Mutating a nanobody against PqqD

The target was coenzyme PQQ synthesis protein D (PqqD) from Actinokineospora: MSVSLRAEVSMATSALGAVLLDERTGKYWQLNRSGKQVLETLLAGGTLPDVVAAVTSVYRADPDTVAADAEDLVAHLLSSGLITR

The starting binder was a nanobody: QVQLQESGGGLVQAGGSLRLSCTASGRTFSSLVMGWFRQAPGKEREFVATVSRTGSSTDYADSVKGRFTISRDNAKNTVYLQMNSLKPEDTAVYYCAATKNPYLLEEEFFKYWGQGTQVTVSS

Folding the sequences together gives this model.
Amino acid sequence: MSVSLRAEVSMATSALGAVLLDERTGKYWQLNRSGKQVLETLLAGGTLPDVVAAVTSVYRADPDTVAADAEDLVAHLLSSGLITR
Amino acid sequence: QVQLQESGGGLVQAGGSLRLSCTASGRTFSSLVMGWFRQAPGKEREFVATVSRTGSSTDYADSVKGRFTISRDNAKNTVYLQMNSLKPEDTAVYYCAATKNPYLLEEEFFKYWGQGTQVTVSS
Repeated sequence: MSVSLRAEVSMATSALGAVLLDERTGKYWQLNRSGKQVLETLLAGGTLPDVVAAVTSVYRADPDTVAADAEDLVAHLLSSGLITR
Repeated sequence: QVQLQESGGGLVQAGGSLRLSCTASGRTFSSLVMGWFRQAPGKEREFVATVSRTGSSTDYADSVKGRFTISRDNAKNTVYLQMNSLKPEDTAVYYCAATKNPYLLEEEFFKYWGQGTQVTVSS
């Protein structure tokens, strides 16, 4: 699964995890630490199994739930105009 | 559908403690990420804390880290916010909220909301 931030969107590390800022509108989106890990894995060209491995190595979570939750995150970020495929 | 009801708000002196509770109706409580938001007069509503479905993972806003503790009891369909070392700047309406999304902390992703409970911290 390959995704990219849109050109107008920046990502910054925060204490909660990460913040995505849409520079056109000034809207921001706070990700927690596990969400940051998911998105960073995908932005680096990782696959859904890579996401599952990364999350489950840090958090105690069911792999199938992690996969479904990661797909839901991607869908939300796509519909919000923050990432592209 | 899930209905959320907060309780435990009130007036407390600076340095004091208060425990908020939020009870959920519905059989899906254990499948939801639970959180607390707050809105001070004249300000936008802001994130306070979340707790994962099982209670094993938590996140806190920097302004409350070390002073507030979120927890949940899935057998009672209840989430708690223990607030210690309260400061006047903690004065706000506190909202219980829930989402199926475990990664995003933005209020628009929290689908279910309580009515809010007032917390007032006097100096």

The site spanned a target strand (K27 to L31), the adjoining N32 and R33, and a helical surface including V38, D69, D72, L73 and H76. The binder's CDR3 ran along the strand and against the helices, while CDR2 supplied salt bridges. Numbering is sequential along each chain and follows no antibody scheme.

Each variant was made from the best design so far, called the template. All structures and all changes in binding were computed, not measured.

The first mutation was E108R in CDR3, where the glutamate formed a salt bridge with target K27. It was predicted to improve binding greatly, and the variant became the template. R108 hydrogen-bonded to the backbone of target Y28, while binder L104 gained contact with target W29 and binder L105 lost target L31. Arginine's long reach may have anchored the loop to the strand better than the charge pair had.

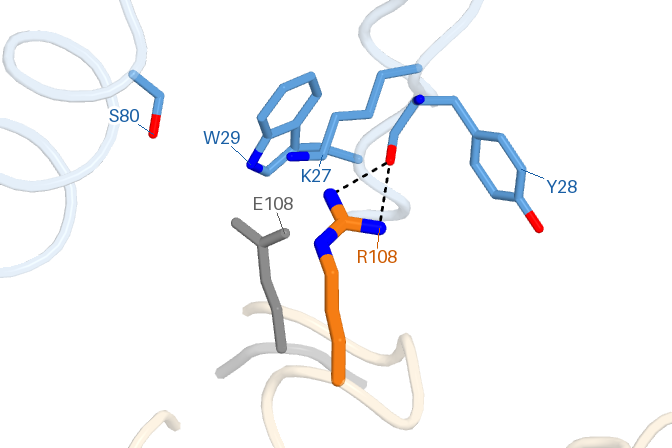
E108R near target K27, Y28 and W29, with the old side chain gray, the new one orange and target residues blue. These views use one predicted model apiece and draw its polar contacts as dashes; the description keeps to bonds found in a majority of the models.

D59P/Y103N/F109L altered both loops. Binder D59 had paired with target R33, Y103 had rested on target S34, G35, V38, D69 and L73, and F109 on target W29 and H76. According to the prediction, the variant was far worse at holding the target. It could not be placed reliably, so losing a charge and two aromatic rings was only a plausible cause.

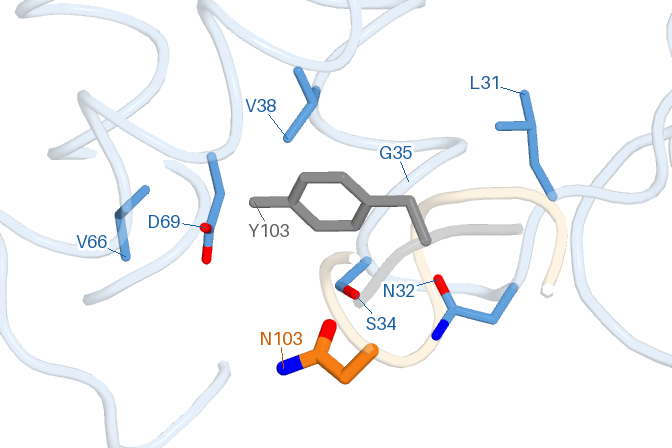
Y103N overlaid on the template's pose, near target S34, G35, V38 and D69.

L105F replaced a CDR3 leucine that touched target L16, Q30 and N32 and paired backbones with Q30. The modelled complex was much looser than the template's. Phenylalanine kept the backbone bond and reached target L31, but both it and binder framework residue F47 lost contact with target L16. The ring probably disrupted a small hydrophobic cluster that leucine fitted.

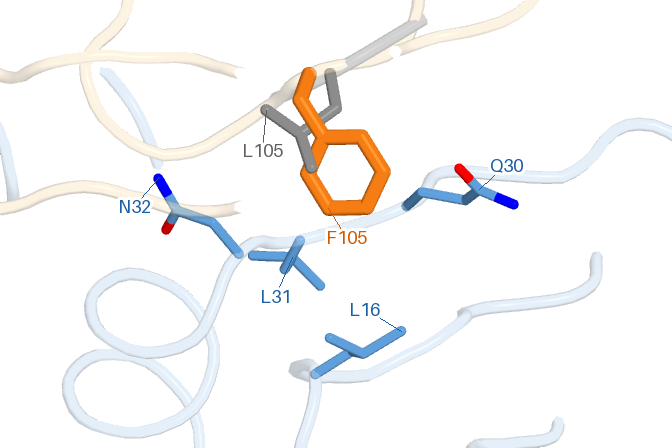
L105F among target L16, Q30, L31 and N32.

D59P/P102L changed the partner of target R33 and a CDR3 proline that touched target D69 and bonded through its backbone to target N32. Judged against the template, the predicted hold was far looser. No dependable binding geometry emerged, leaving the lost charge and the bulkier leucine both under suspicion.

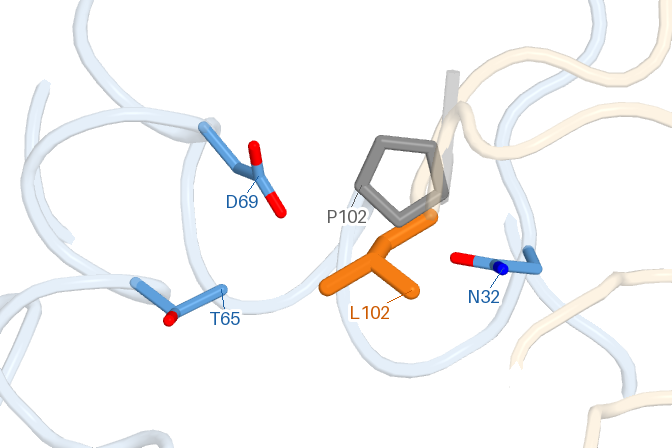
P102L near target N32, T65 and D69.

P102A/Y103F/E106T changed that same proline, the tyrosine on the helical surface, and a glutamate lying along target Y28, W29 and Q30. The variant was predicted to bind better and became the template. A102 and F103 kept their predecessors' contacts, while T106 retained a hydrogen bond to the target Q30 backbone but packed only against Y28. With nothing added, the contacts did not explain the gain.

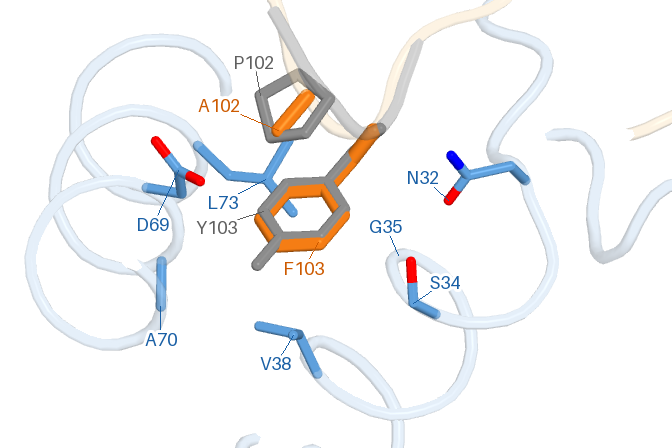
Y103F and P102A near target N32, V38, D69 and L73.

Consider next A102P/T106E, which reverted the alanine beside target D69 and the threonine beside target Y28 while keeping F103. It worsened predicted binding, although E106 regained its packing on target W29 and Q30. Thus A102, T106 or both had apparently contributed, and touching more of the target was no guarantee of improvement.

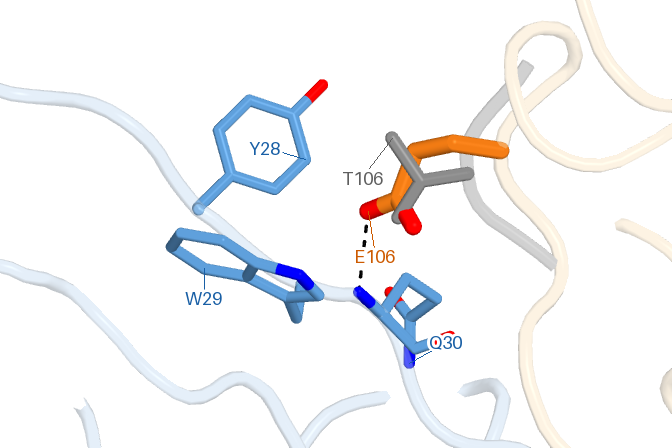
T106E beside target Y28, W29 and Q30.

F103M put a flexible chain in place of the ring lying on target S34, G35, V38, D69 and L73. The prediction made this binder worse at holding the target. Methionine kept those contacts and added target A70, so the loss may have reflected shape: a flat, rigid ring can cover a surface with less freedom to give up.

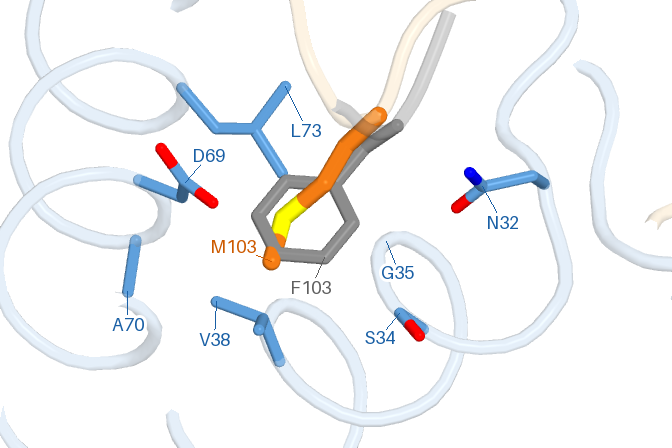
F103M against target G35, V38, A70 and L73.

R53T/S56A/F103G changed the same ring and two CDR2 residues: R53, salt-bridged to target D69, and S56, which grazed target R60. The complex was expected to be far looser than the template's, and its arrangement was uncertain. Removing a salt bridge and an entire hydrophobic side chain probably left too little to seat the binder.

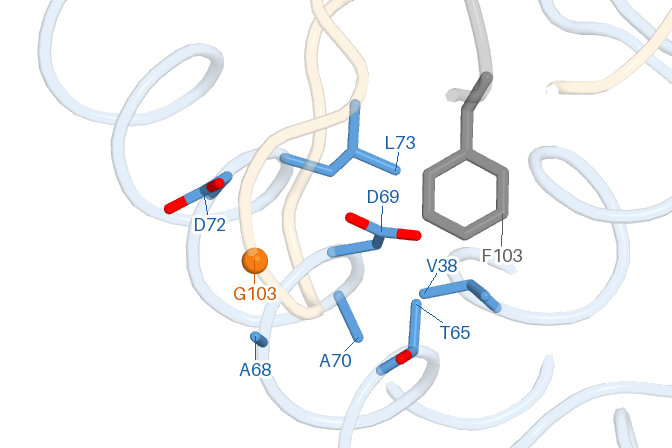
F103G superimposed on the template's pose, near target V38, D69 and L73.

R53S changed only the arginine paired with target D69. Compared with the template's, the computed hold was much looser. Serine merely brushed target R60, and the binder shifted. Its N101 now bonded to target D69 and its F103 reached target A70, but its F47 left target L16, and its T58 and D59 lost their bonds to target R33. The arginine's salt bridge therefore seemed to set the position of the whole binder.

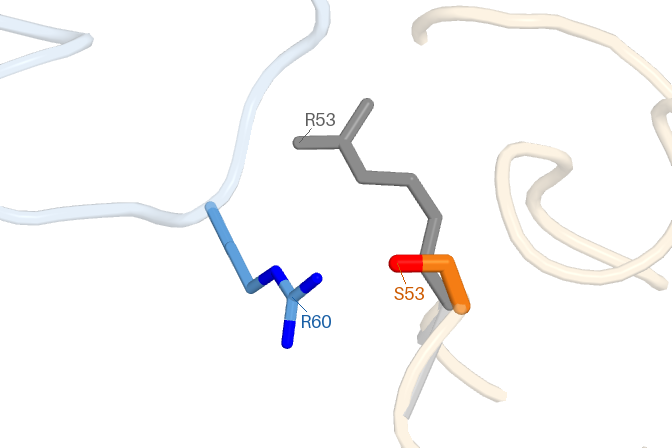
R53S near target R60, with the old binder overlaid on the new pose.

A102P/R108E/F109A changed CDR3 residues that met target N32 and D69, the Y28 backbone, and W29 and H76, respectively. The variant was predicted to bind far worse. P102 kept the alanine's contacts and E108 returned to target K27, but A109 hardly reached target H76, and binder L104 lost target W29. Undoing E108R and removing the ring were both likely costs, though their shares were unknown.

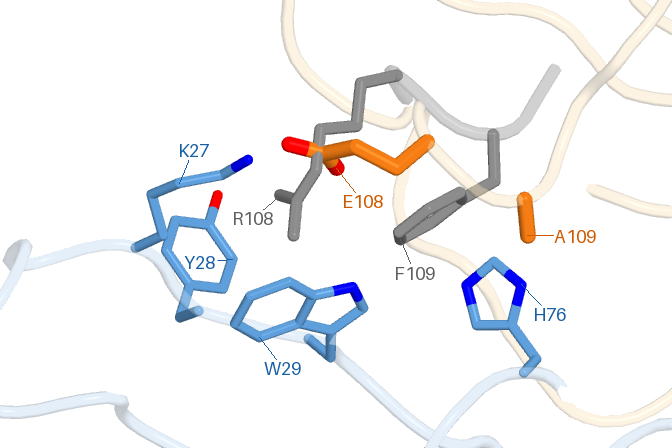
R108E and F109A near target K27, Y28, W29 and H76.

Take T106F/R108M, which replaced two residues hydrogen-bonded to the target backbone, at Q30 and Y28. It sharply worsened modelled binding and gave no trustworthy structure. Neither new side chain can donate a hydrogen bond, which may have left the strand's polar edge unsatisfied.

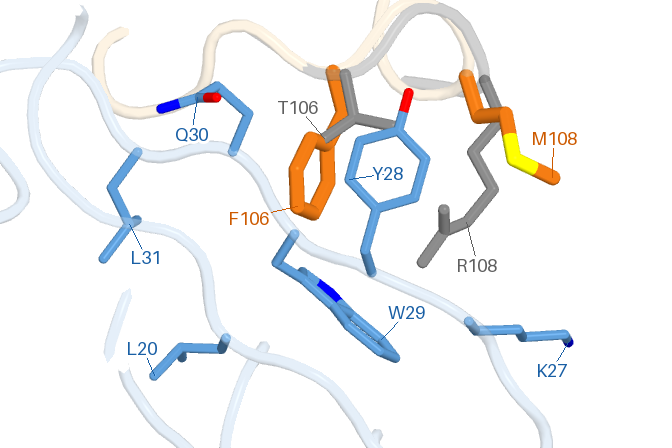
T106F and R108M overlaid on the template's pose, along target Y28, W29 and Q30.

R53K/A102L/F109L altered two residues contacting target D69 and the ring on target W29 and H76. By the prediction, it was far worse at holding the target. With no reliable placement, the shorter reach of lysine, the added bulk at 102 and the missing ring could not be told apart as causes.

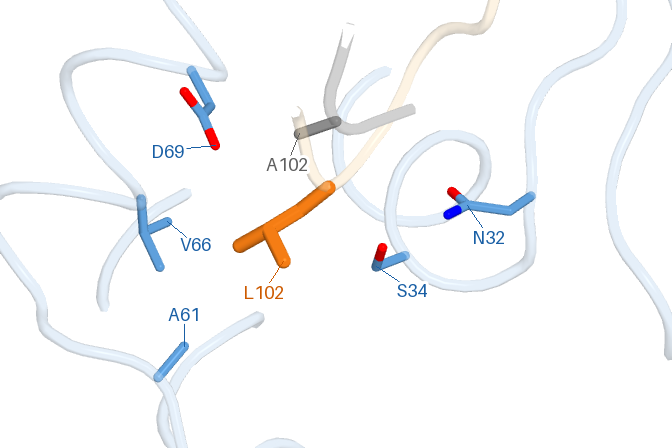
A102L near target N32, S34, V66 and D69.

N101K/F103Y changed a CDR3 asparagine that had no lasting target contact and returned a hydroxyl to the ring on target V38 and L73. The complex was predicted to be tighter, and this variant became the template. K101 formed a salt bridge with target D72, while Y103 made the same contacts as phenylalanine. The new charge pair was the likelier reason, although neither mutation was tried alone.

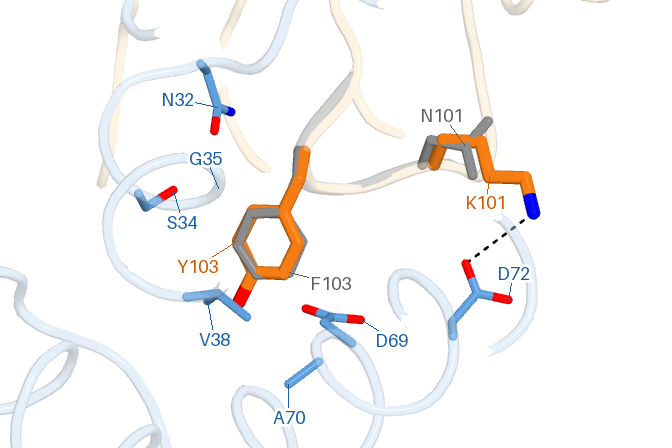
F103Y and N101K near target N32, V38, D69 and D72.

R108E/F109A, this time with A102 retained, replaced the arginine bonded to target Y28 and the ring on target W29 and H76. Against the new template, the predicted hold was far looser. E108 again paired with target K27, A109 made no stable contact, and binder L104 lost target W29, although binder K101 gained target H76. Weaker packing around target W29 was a probable cause.

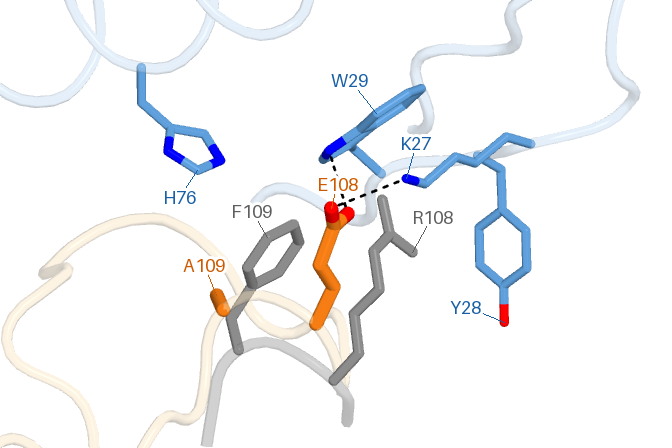
R108E and F109A beside target K27, Y28, W29 and H76.

D59P, now on its own, replaced the CDR2 aspartate paired with target R33. The variant was computed to bind far worse. Proline did not engage the target steadily, and neighbouring binder T58 lost its backbone hydrogen bond to R33. Besides removing the charge, proline may have distorted the local backbone.

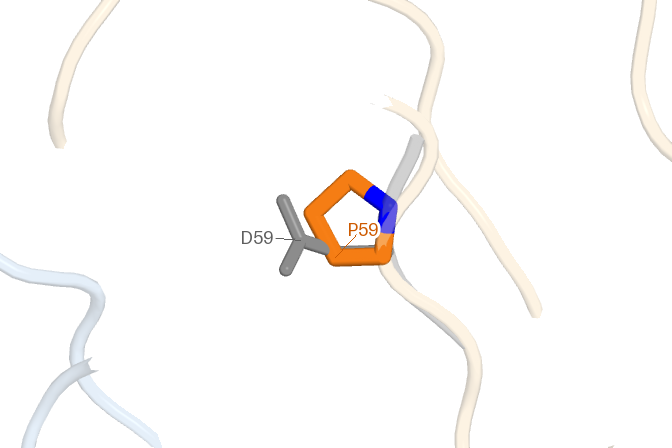
D59P with the old binder overlaid on the new pose and no target residue close enough to draw.

Consider L104Y/L105F, which put aromatic rings in place of two leucines, one nestled among target W29, L31, L73 and H76, the other beside target L16, Q30 and N32. It greatly worsened predicted binding, and no convincing pose was found. Crowding was plausible, but L105F had been damaging alone, so the effect of L104Y remained unknown.

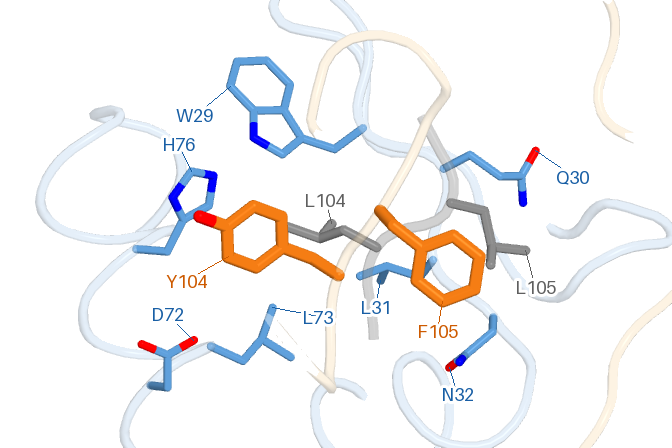
L104Y and L105F overlaid on the template's pose, near target W29, L31, L73 and H76.

The best design carried N101K/P102A/E106T/E108R, with position 103 back at its original tyrosine. It had a confidently modelled interface and was predicted to bind far better than the starting nanobody.

Its sequence was: QVQLQESGGGLVQAGGSLRLSCTASGRTFSSLVMGWFRQAPGKEREFVATVSRTGSSTDYADSVKGRFTISRDNAKNTVYLQMNSLKPEDTAVYYCAATKKAYLLTERFFKYWGQGTQVTVSS

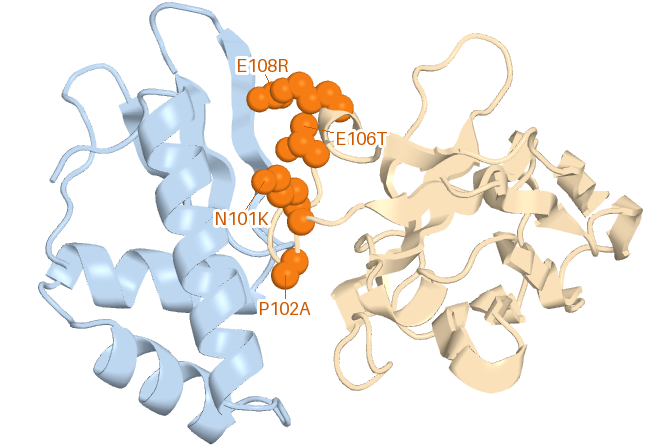
The final complex, with the target pale blue, the binder pale orange and side chains that differ from the start as orange spheres.

Overall, the predictions favored a CDR3 that bonded to the target's backbone at Y28, Q30 and N32 while covering the hydrophobic surface nearby. On the binder, that meant arginine at 108, tyrosine or phenylalanine at 103, and leucine at 105. Small A102, polar T106, aliphatic L104 and aromatic F109 were also part of the preferred loop, though tested only in combinations.

Around this core, the predictions favored complementary charges: binder R53 with target D69, binder D59 with target R33 and, less certainly, binder K101 with target D72. They argued against shortening R53, placing proline at 59, removing the ring at 103, adding one at 105, or choosing glutamate at 108, despite its salt bridge with target K27.